# Mutations in a nanobody designed against a HEAT repeat protein

The target was a HEAT repeat domain-containing protein from the FCB group.

Target sequence: MDNNELIQLIRDKQWDDVIENILSCDDNEVFKFALSQKDCPEIIILDLWQALDPDVRILVAKHPNTPMSVLKSMVHSDNDPKVRRIASKSYHMRRRSD

Starting nanobody, numbered sequentially: QVQLQESGGGLVQPGGSLRLSCAASGFTFSDYSMRWYRQAPGEEREFVAFINKDGDVTNYADSVKGRFTISRDNGKNTLYLQMNSLKPEDTAVYFCVAGRIGEPQSWGQGTQVTVSS

Modelled complex:
Amino acid sequence: MDNNELIQLIRDKQWDDVIENILSCDDNEVFKFALSQKDCPEIIILDLWQALDPDVRILVAKHPNTPMSVLKSMVHSDNDPKVRRIASKSYHMRRRSD
Amino acid sequence: QVQLQESGGGLVQPGGSLRLSCAASGFTFSDYSMRWYRQAPGEEREFVAFINKDGDVTNYADSVKGRFTISRDNGKNTLYLQMNSLKPEDTAVYFCVAGRIGEPQSWGQGTQVTVSS
């Protein structure tokens, strides 16, 4: 499946098809576009949170659907200091909202 | 070639336990995140559990939280699912699934779990 087809599936909210295909796409712009959607499923976030590009991981750290366990791991273990800082902010903000 | 072989399924009474295994070969297991999915007859596939490549992050479907535990042994190239307090609604074929960015997901053949009196 080519990258433009994946972008269109995301626009059309066809998340079941996106879930099946997004890993075979090695394109950070597709990943960033998926993570820019407020309704991006948790399962896609679980696929993408250890992406090599720190800008992808920053979007994971900011996303409202990112699991708390992922944020905690990013705070402790992410190699990029900006990712760690943003994950820490998100983690503490969500704990206050509980 | 990514190869995944599930085992450990069977017939069990409600309240019982099973441990599923997934033997992996043909790839560097420790580079992959792993999942369990299940599919009951006439139903769509359902996410069950996730574990990242290092084993320090797990995630579960709400329907199995507190009853199922995903784990991995990267030294033995094996994924596990410990299933406790089994219910009839857990009856399904269980699939292990391997994922890494840049590759299509790879699926095992599945193992049948049946929870029935």

All structures and binding effects described here were computed, not measured.

## Round 1: F50M

Phe50, in the nanobody's CDR2, rested against Leu46 in a target helix. With methionine in its place, predicted binding was weaker, and the starting design remained the running best. Met50 still reached Leu46, so the flat, rigid ring probably covered that surface better than a flexible chain.

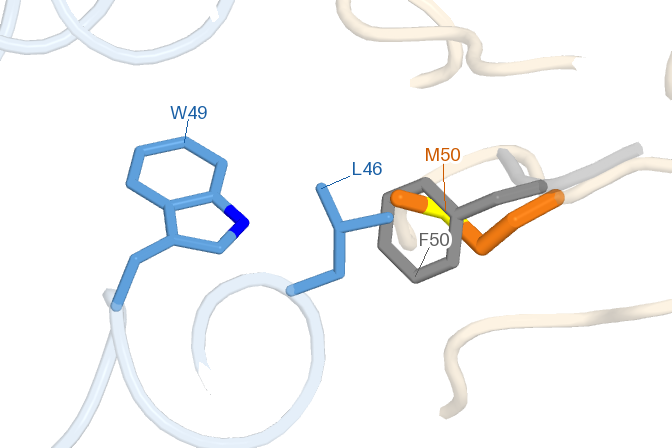
F50M beside target Leu46 and Trp49, with the old side chain gray, the new one orange and target residues blue. Throughout, dashed lines are the polar contacts of just the one model drawn; the text goes by what most predictions agree on, which may be fewer bonds.

## Round 2: R35F and D54P

Arg35 in CDR1 formed a salt bridge with target Asp47, lay against target Ile43 and hydrogen-bonded to its backbone, while Asp54 in CDR2 had no consistent partner. The double mutant was predicted to bind far more weakly and could not be placed reliably on the target. Losing the salt bridge was a plausible cause, although proline could also have distorted CDR2.

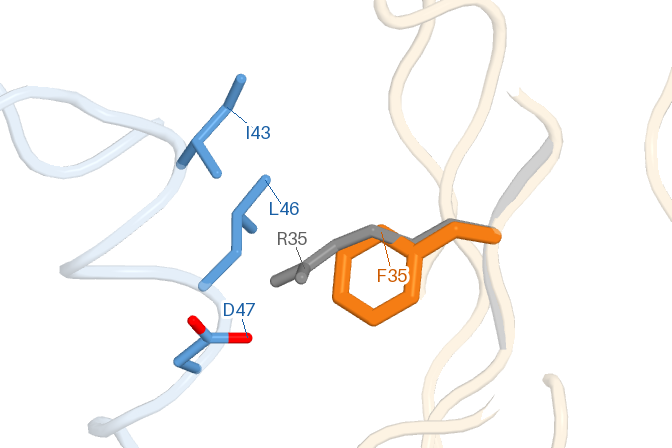
R35F, overlaid on the earlier design's pose, with target Ile43, Leu46 and Asp47.

## Round 3: D56V

Asp56 in CDR2 made a hydrogen bond to target Ser73. Valine left predicted binding essentially unchanged and was not adopted. It made no lasting contact, suggesting that the hydrogen bond had contributed little.

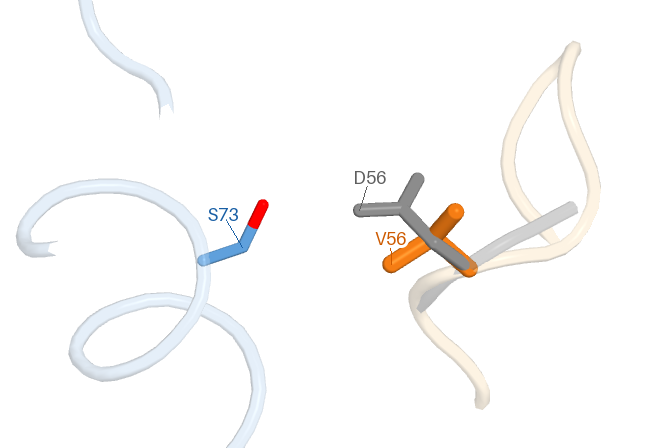
D56V with target Ser73.

## Round 4: D56S and G99L

Asp56, the partner of target Ser73, was mutated together with Gly99 in CDR3, which only grazed target Leu23. Predicted binding improved, and this variant became the running best.

Ser56 kept only a marginal contact with Ser73, whereas Leu99 settled against Leu23, and nanobody Gln105 gained a hydrogen bond to the backbone of target Ile19. Hydrophobic contact between the leucines was a likely benefit, though this round alone could not separate the mutations.

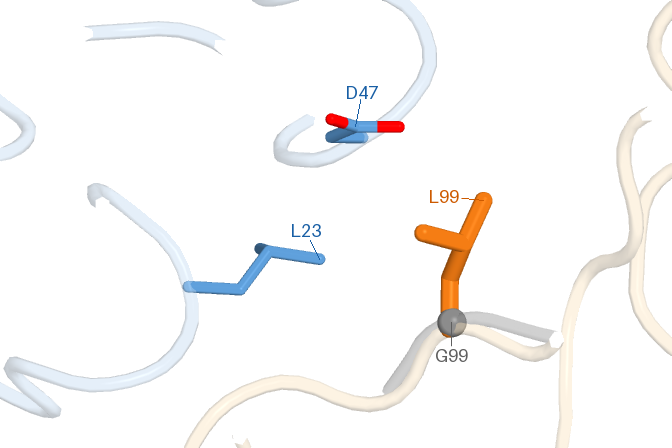
G99L with target Leu23 and Asp47.

## Round 5: F50M and N52D

In CDR2, Phe50 lay against target Leu46 and Asn52 against target Trp49. Together the mutations were predicted to weaken binding greatly. Both contacts survived, so they did not explain the loss. Since F50M alone had cost less in the starting design, Asp52 may have added a penalty by bringing negative charge beside an aromatic ring on an acidic target.

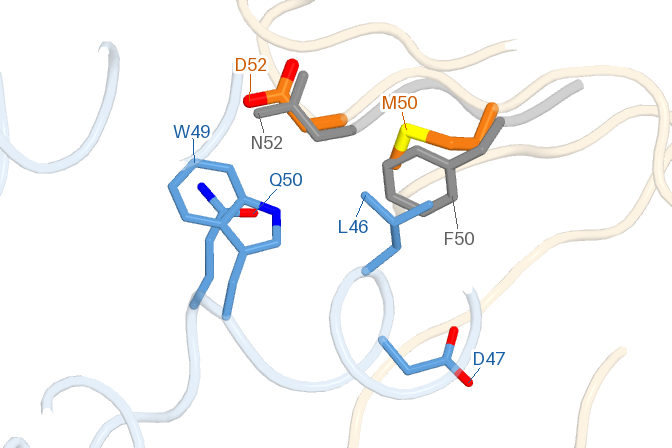
F50M and N52D with target Leu46, Asp47, Trp49 and Gln50.

## Round 6: S33D and L99G

Ser33 in CDR1 had no regular target contact, and Leu99 leaned on target Leu23. Predicted binding was reduced when both were replaced. Asp33 made a hydrogen bond to target Gln50, but Gly99 scarcely reached Leu23, and nanobody Gln105 traded its bond to target Ile19 for contact with Leu23. The new bond apparently could not offset these changes in CDR3.

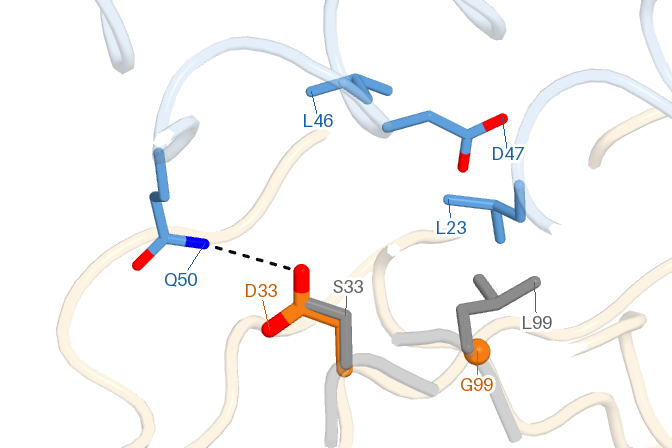
S33D and L99G with target Leu23, Leu46, Asp47 and Gln50.

## Round 7: V57Y

Val57 in CDR2 sat against target Trp49. With tyrosine there, the nanobody was predicted to bind much more weakly. No dependable binding arrangement emerged, perhaps because the large ring could not fit a space suited to valine.

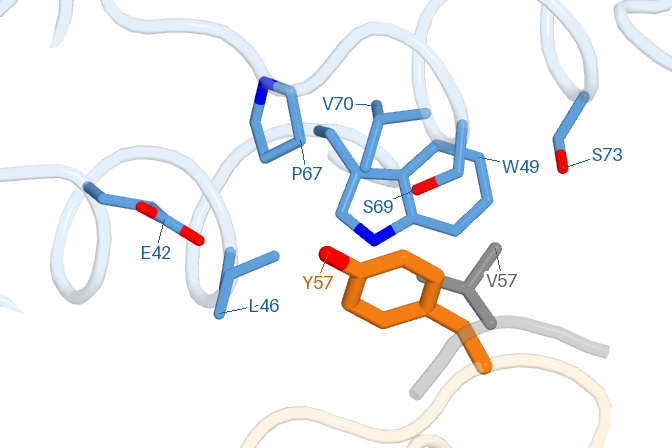
V57Y with target Glu42, Leu46, Trp49, Pro67, Ser69, Val70 and Ser73.

## Round 8: L99G

Nanobody Leu99, in contact with target Leu23, was returned to glycine while Ser56 stayed. Predicted binding was weaker, so the running best kept leucine. Position 99 again lost most of its contact, and nanobody Gln105 shifted onto Leu23, giving up its bond to target Ile19. This isolated the leucine's contribution and pointed to G99L as the useful mutation in round 4.

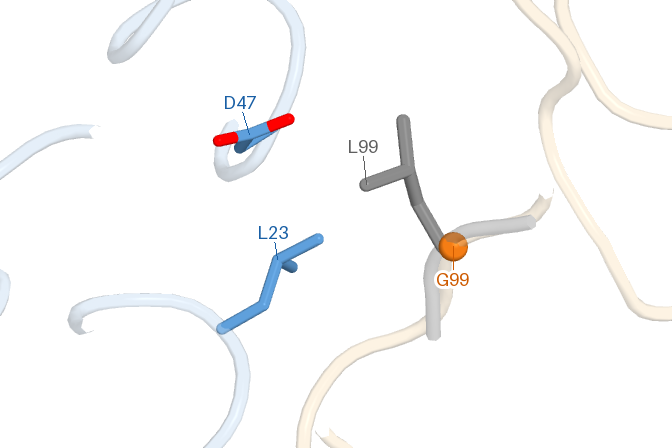
L99G with target Leu23 and Asp47.

## Round 9: R35A and R100S

Nanobody Arg35 paired with target Asp47, while Arg100 in CDR3 only brushed target Leu23. Replacing both reduced predicted binding sharply and left the nanobody's placement uncertain. The salt bridge seemed the greater loss, but either positive charge might have helped attract the acidic target.

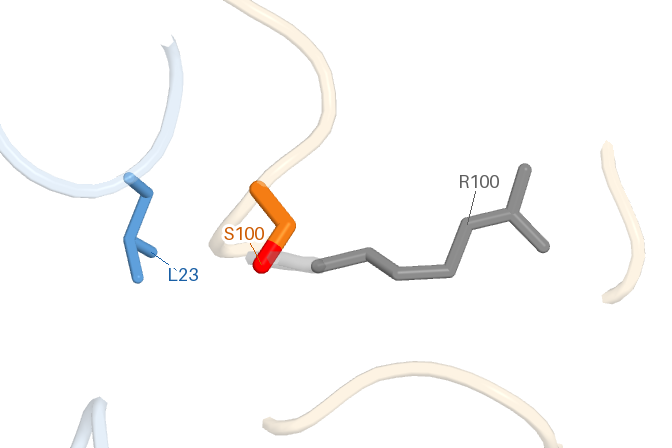
R100S, overlaid on the earlier design's pose, with target Leu23.

## Round 10: R35M

Nanobody Arg35, salt-bridged to target Asp47, was changed on its own to methionine. Predicted binding was far weaker, with no well-defined complex. Methionine retains much of arginine's length, so the position probably needed the charged, hydrogen-bonding tip.

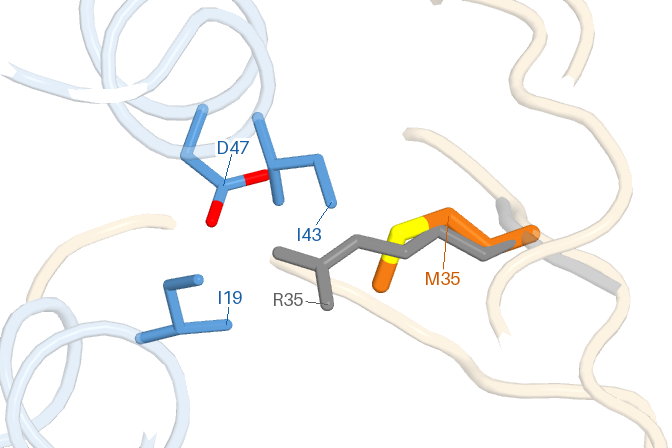
R35M, overlaid on the earlier design's pose, with target Ile19, Ile43 and Asp47.

## Round 11: K53Y

Lys53 in CDR2 made only glancing contact with Gln50, in a target loop. Tyrosine was predicted to strengthen binding and joined D56S and G99L in the running best.

Tyr53 lay against Gln50, nanobody Asn52 gained a hydrogen bond to the same residue, and nanobody Asn59 met target Pro67. The ring probably offered glutamine a broader, firmer surface than lysine had, helping the rest of CDR2 to settle.

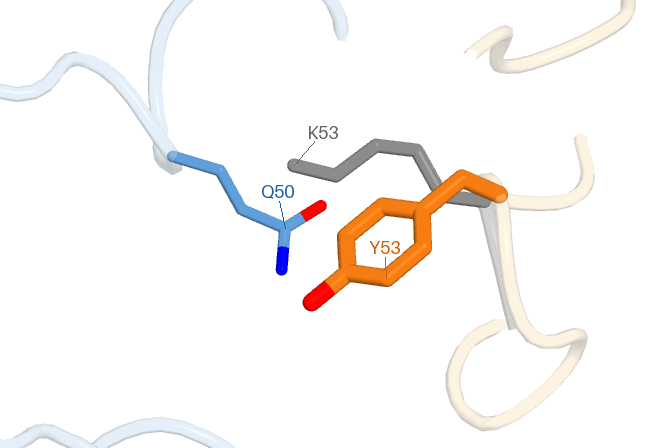
K53Y with target Gln50.

## Round 12: R35G

This mutation removed the nanobody side chain that paired with target Asp47. The variant was predicted to bind far more weakly than the new running best, and its position on the target was unresolved. As with methionine, the missing salt bridge was the likely cause, possibly compounded by glycine's flexibility.

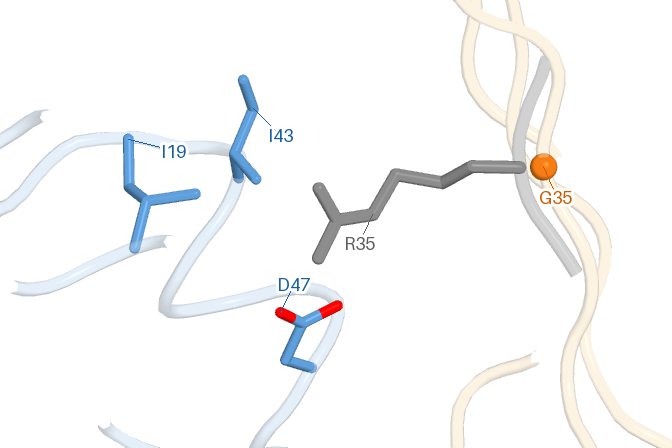
R35G, overlaid on the earlier design's pose, with target Ile19, Ile43 and Asp47.

## Round 13: S33D and L99G

This pair recurred in the design carrying Tyr53, where Ser33 still lacked a stable partner and Leu99 still met target Leu23. Predicted binding was again reduced. Asp33 bonded to target Gln50, and nanobody Glu103 gained a backbone hydrogen bond with target Ser24. However, Gly99 hardly contacted Leu23, and nanobody Gln105 lost its bond to target Ile19. The added polar contacts seemed a poor substitute for leucine.

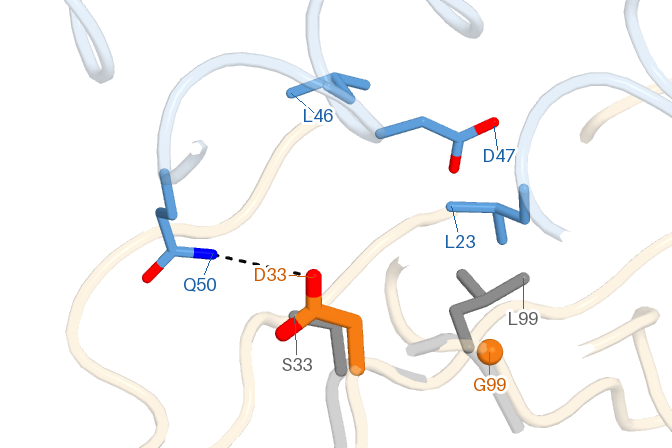
S33D and L99G with target Leu23, Leu46, Asp47 and Gln50.

## Round 14: G102K

Gly102 in CDR3 shared a backbone-to-backbone hydrogen bond with target Leu23. Lysine was predicted to weaken binding. It kept that bond and added contact with target Asp26, so the contacts did not account for the result. Glycine may have allowed a loop shape that a side chain strained.

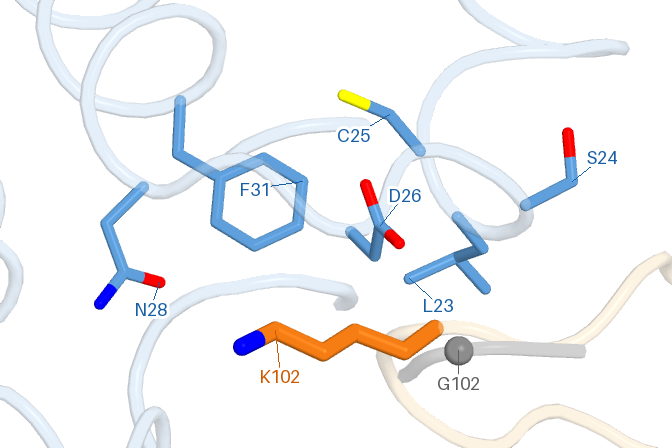
G102K with target Leu23, Ser24, Cys25, Asp26, Asn28 and Phe31.

## Round 15: S33N

Nanobody Ser33, which did not consistently reach the target, became asparagine. Predicted binding was about the same, and serine was retained. Asn33 skimmed target Leu46 and Gln50, while nanobody Asn52 lost its hydrogen bond to Gln50. These changes may have been minor or may have cancelled out.

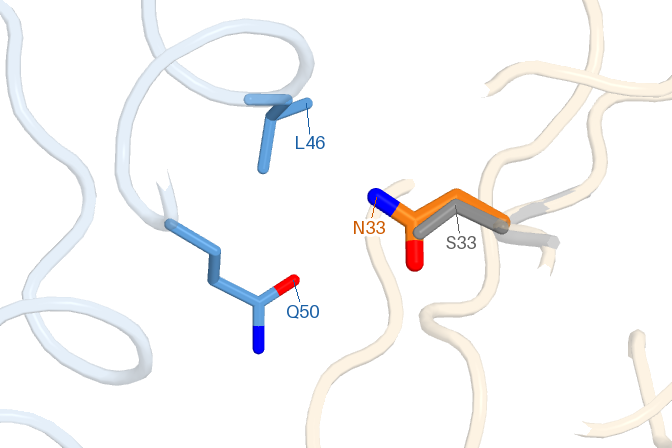
S33N with target Leu46 and Gln50.

## Round 16: G102M and Q105L

In CDR3, Gly102 and Gln105 hydrogen-bonded to the target backbone at Leu23 and Ile19, respectively. Predicted binding was much weaker after both mutations, and the complex could not be modelled with confidence. Leucine lacks glutamine's hydrogen-bonding amide, and methionine may have strained the loop, but their effects could not be separated.

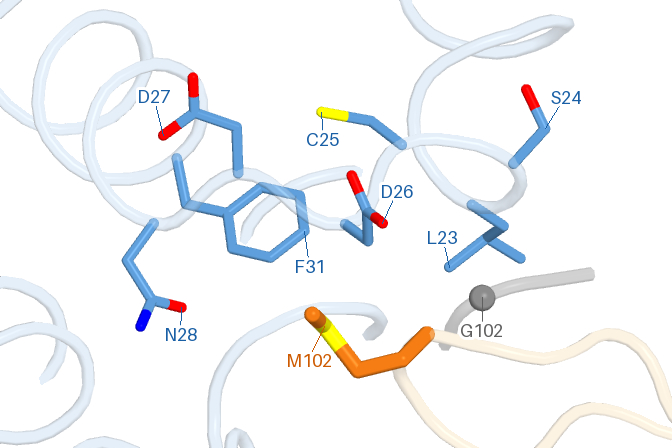
G102M with target Leu23, Ser24, Cys25, Asp26, Asp27, Asn28 and Phe31.

## Round 17: I101Y

Ile101 in CDR3 nestled among target Leu23, Phe31, Leu48 and Ala51. Tyrosine greatly reduced predicted binding and left no trustworthy placement. This hydrophobic pocket probably could not accommodate a larger ring with a polar hydroxyl.

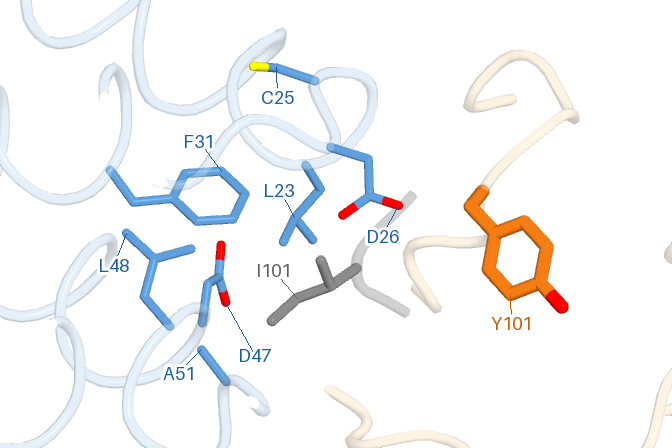
I101Y, overlaid on the earlier design's pose, with target residues including Leu23, Phe31, Leu48 and Ala51.

## Round 18: F50Y

Nanobody Phe50, lying against target Leu46, gained a hydroxyl by becoming tyrosine. The variant was predicted to bind more tightly and became the running best. Tyr50 preserved the contact and added hydrogen bonds to the Leu46 backbone and to target Trp49. Unlike methionine, it apparently kept the fit of the ring while reaching nearby polar groups.

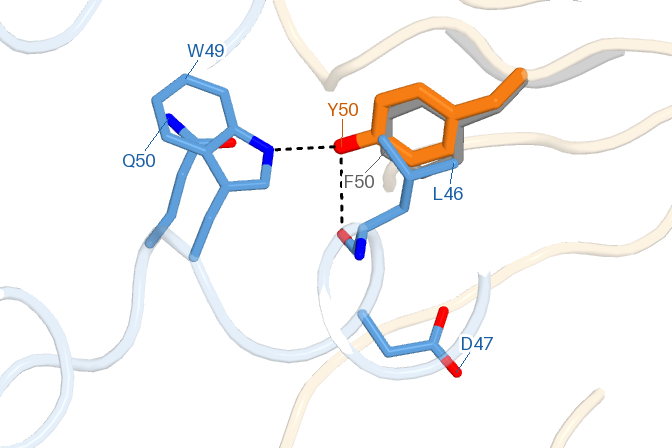
F50Y with target Leu46, Asp47, Trp49 and Gln50.

## The design carrying F50Y, K53Y, D56S and G99L

The best design overall combined these four mutations. Its predicted binding was far stronger than that of the starting nanobody, and its interface was modelled with confidence.

Final sequence: QVQLQESGGGLVQPGGSLRLSCAASGFTFSDYSMRWYRQAPGEEREFVAYINYDGSVTNYADSVKGRFTISRDNGKNTLYLQMNSLKPEDTAVYFCVALRIGEPQSWGQGTQVTVSS

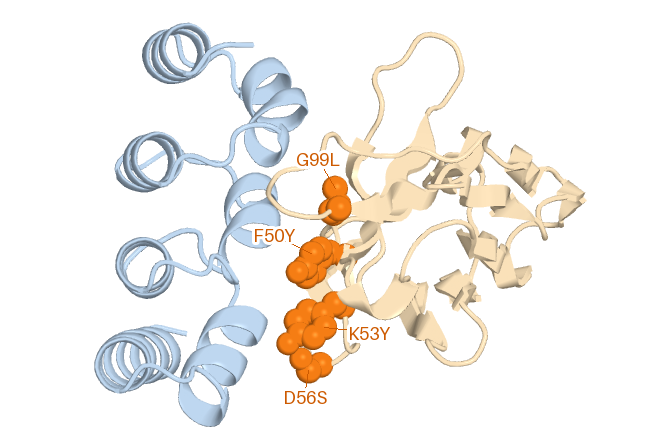
The final complex, with the target pale blue, the nanobody pale orange and the side chains changed by F50Y, K53Y, D56S and G99L as orange spheres.

The predictions favored a binder with arginine at position 35, paired with target Asp47; every variant lacking it fared far worse. In CDR3, they favored aliphatic side chains, with Leu99 against target Leu23 and Ile101 in the adjoining pocket. They also favored glycine at 102, in a stretch where nanobody Gly102, Glu103 and Gln105 bonded to the target backbone. In CDR2, the preferred residues were a hydrogen-bonding aromatic at 50, tyrosine at 53 against target Gln50, and compact valine at 57 beside target Trp49. Binder positions 33 and 56 appeared more tolerant.

The predictions argued against tyrosine at 57 or 101, methionine at 50, glycine at 99, lysine at 102 and, less certainly, negative charge at 52. An added contact was not enough in itself: the favored designs extended the interface while preserving the salt bridge and the existing hydrophobic fit.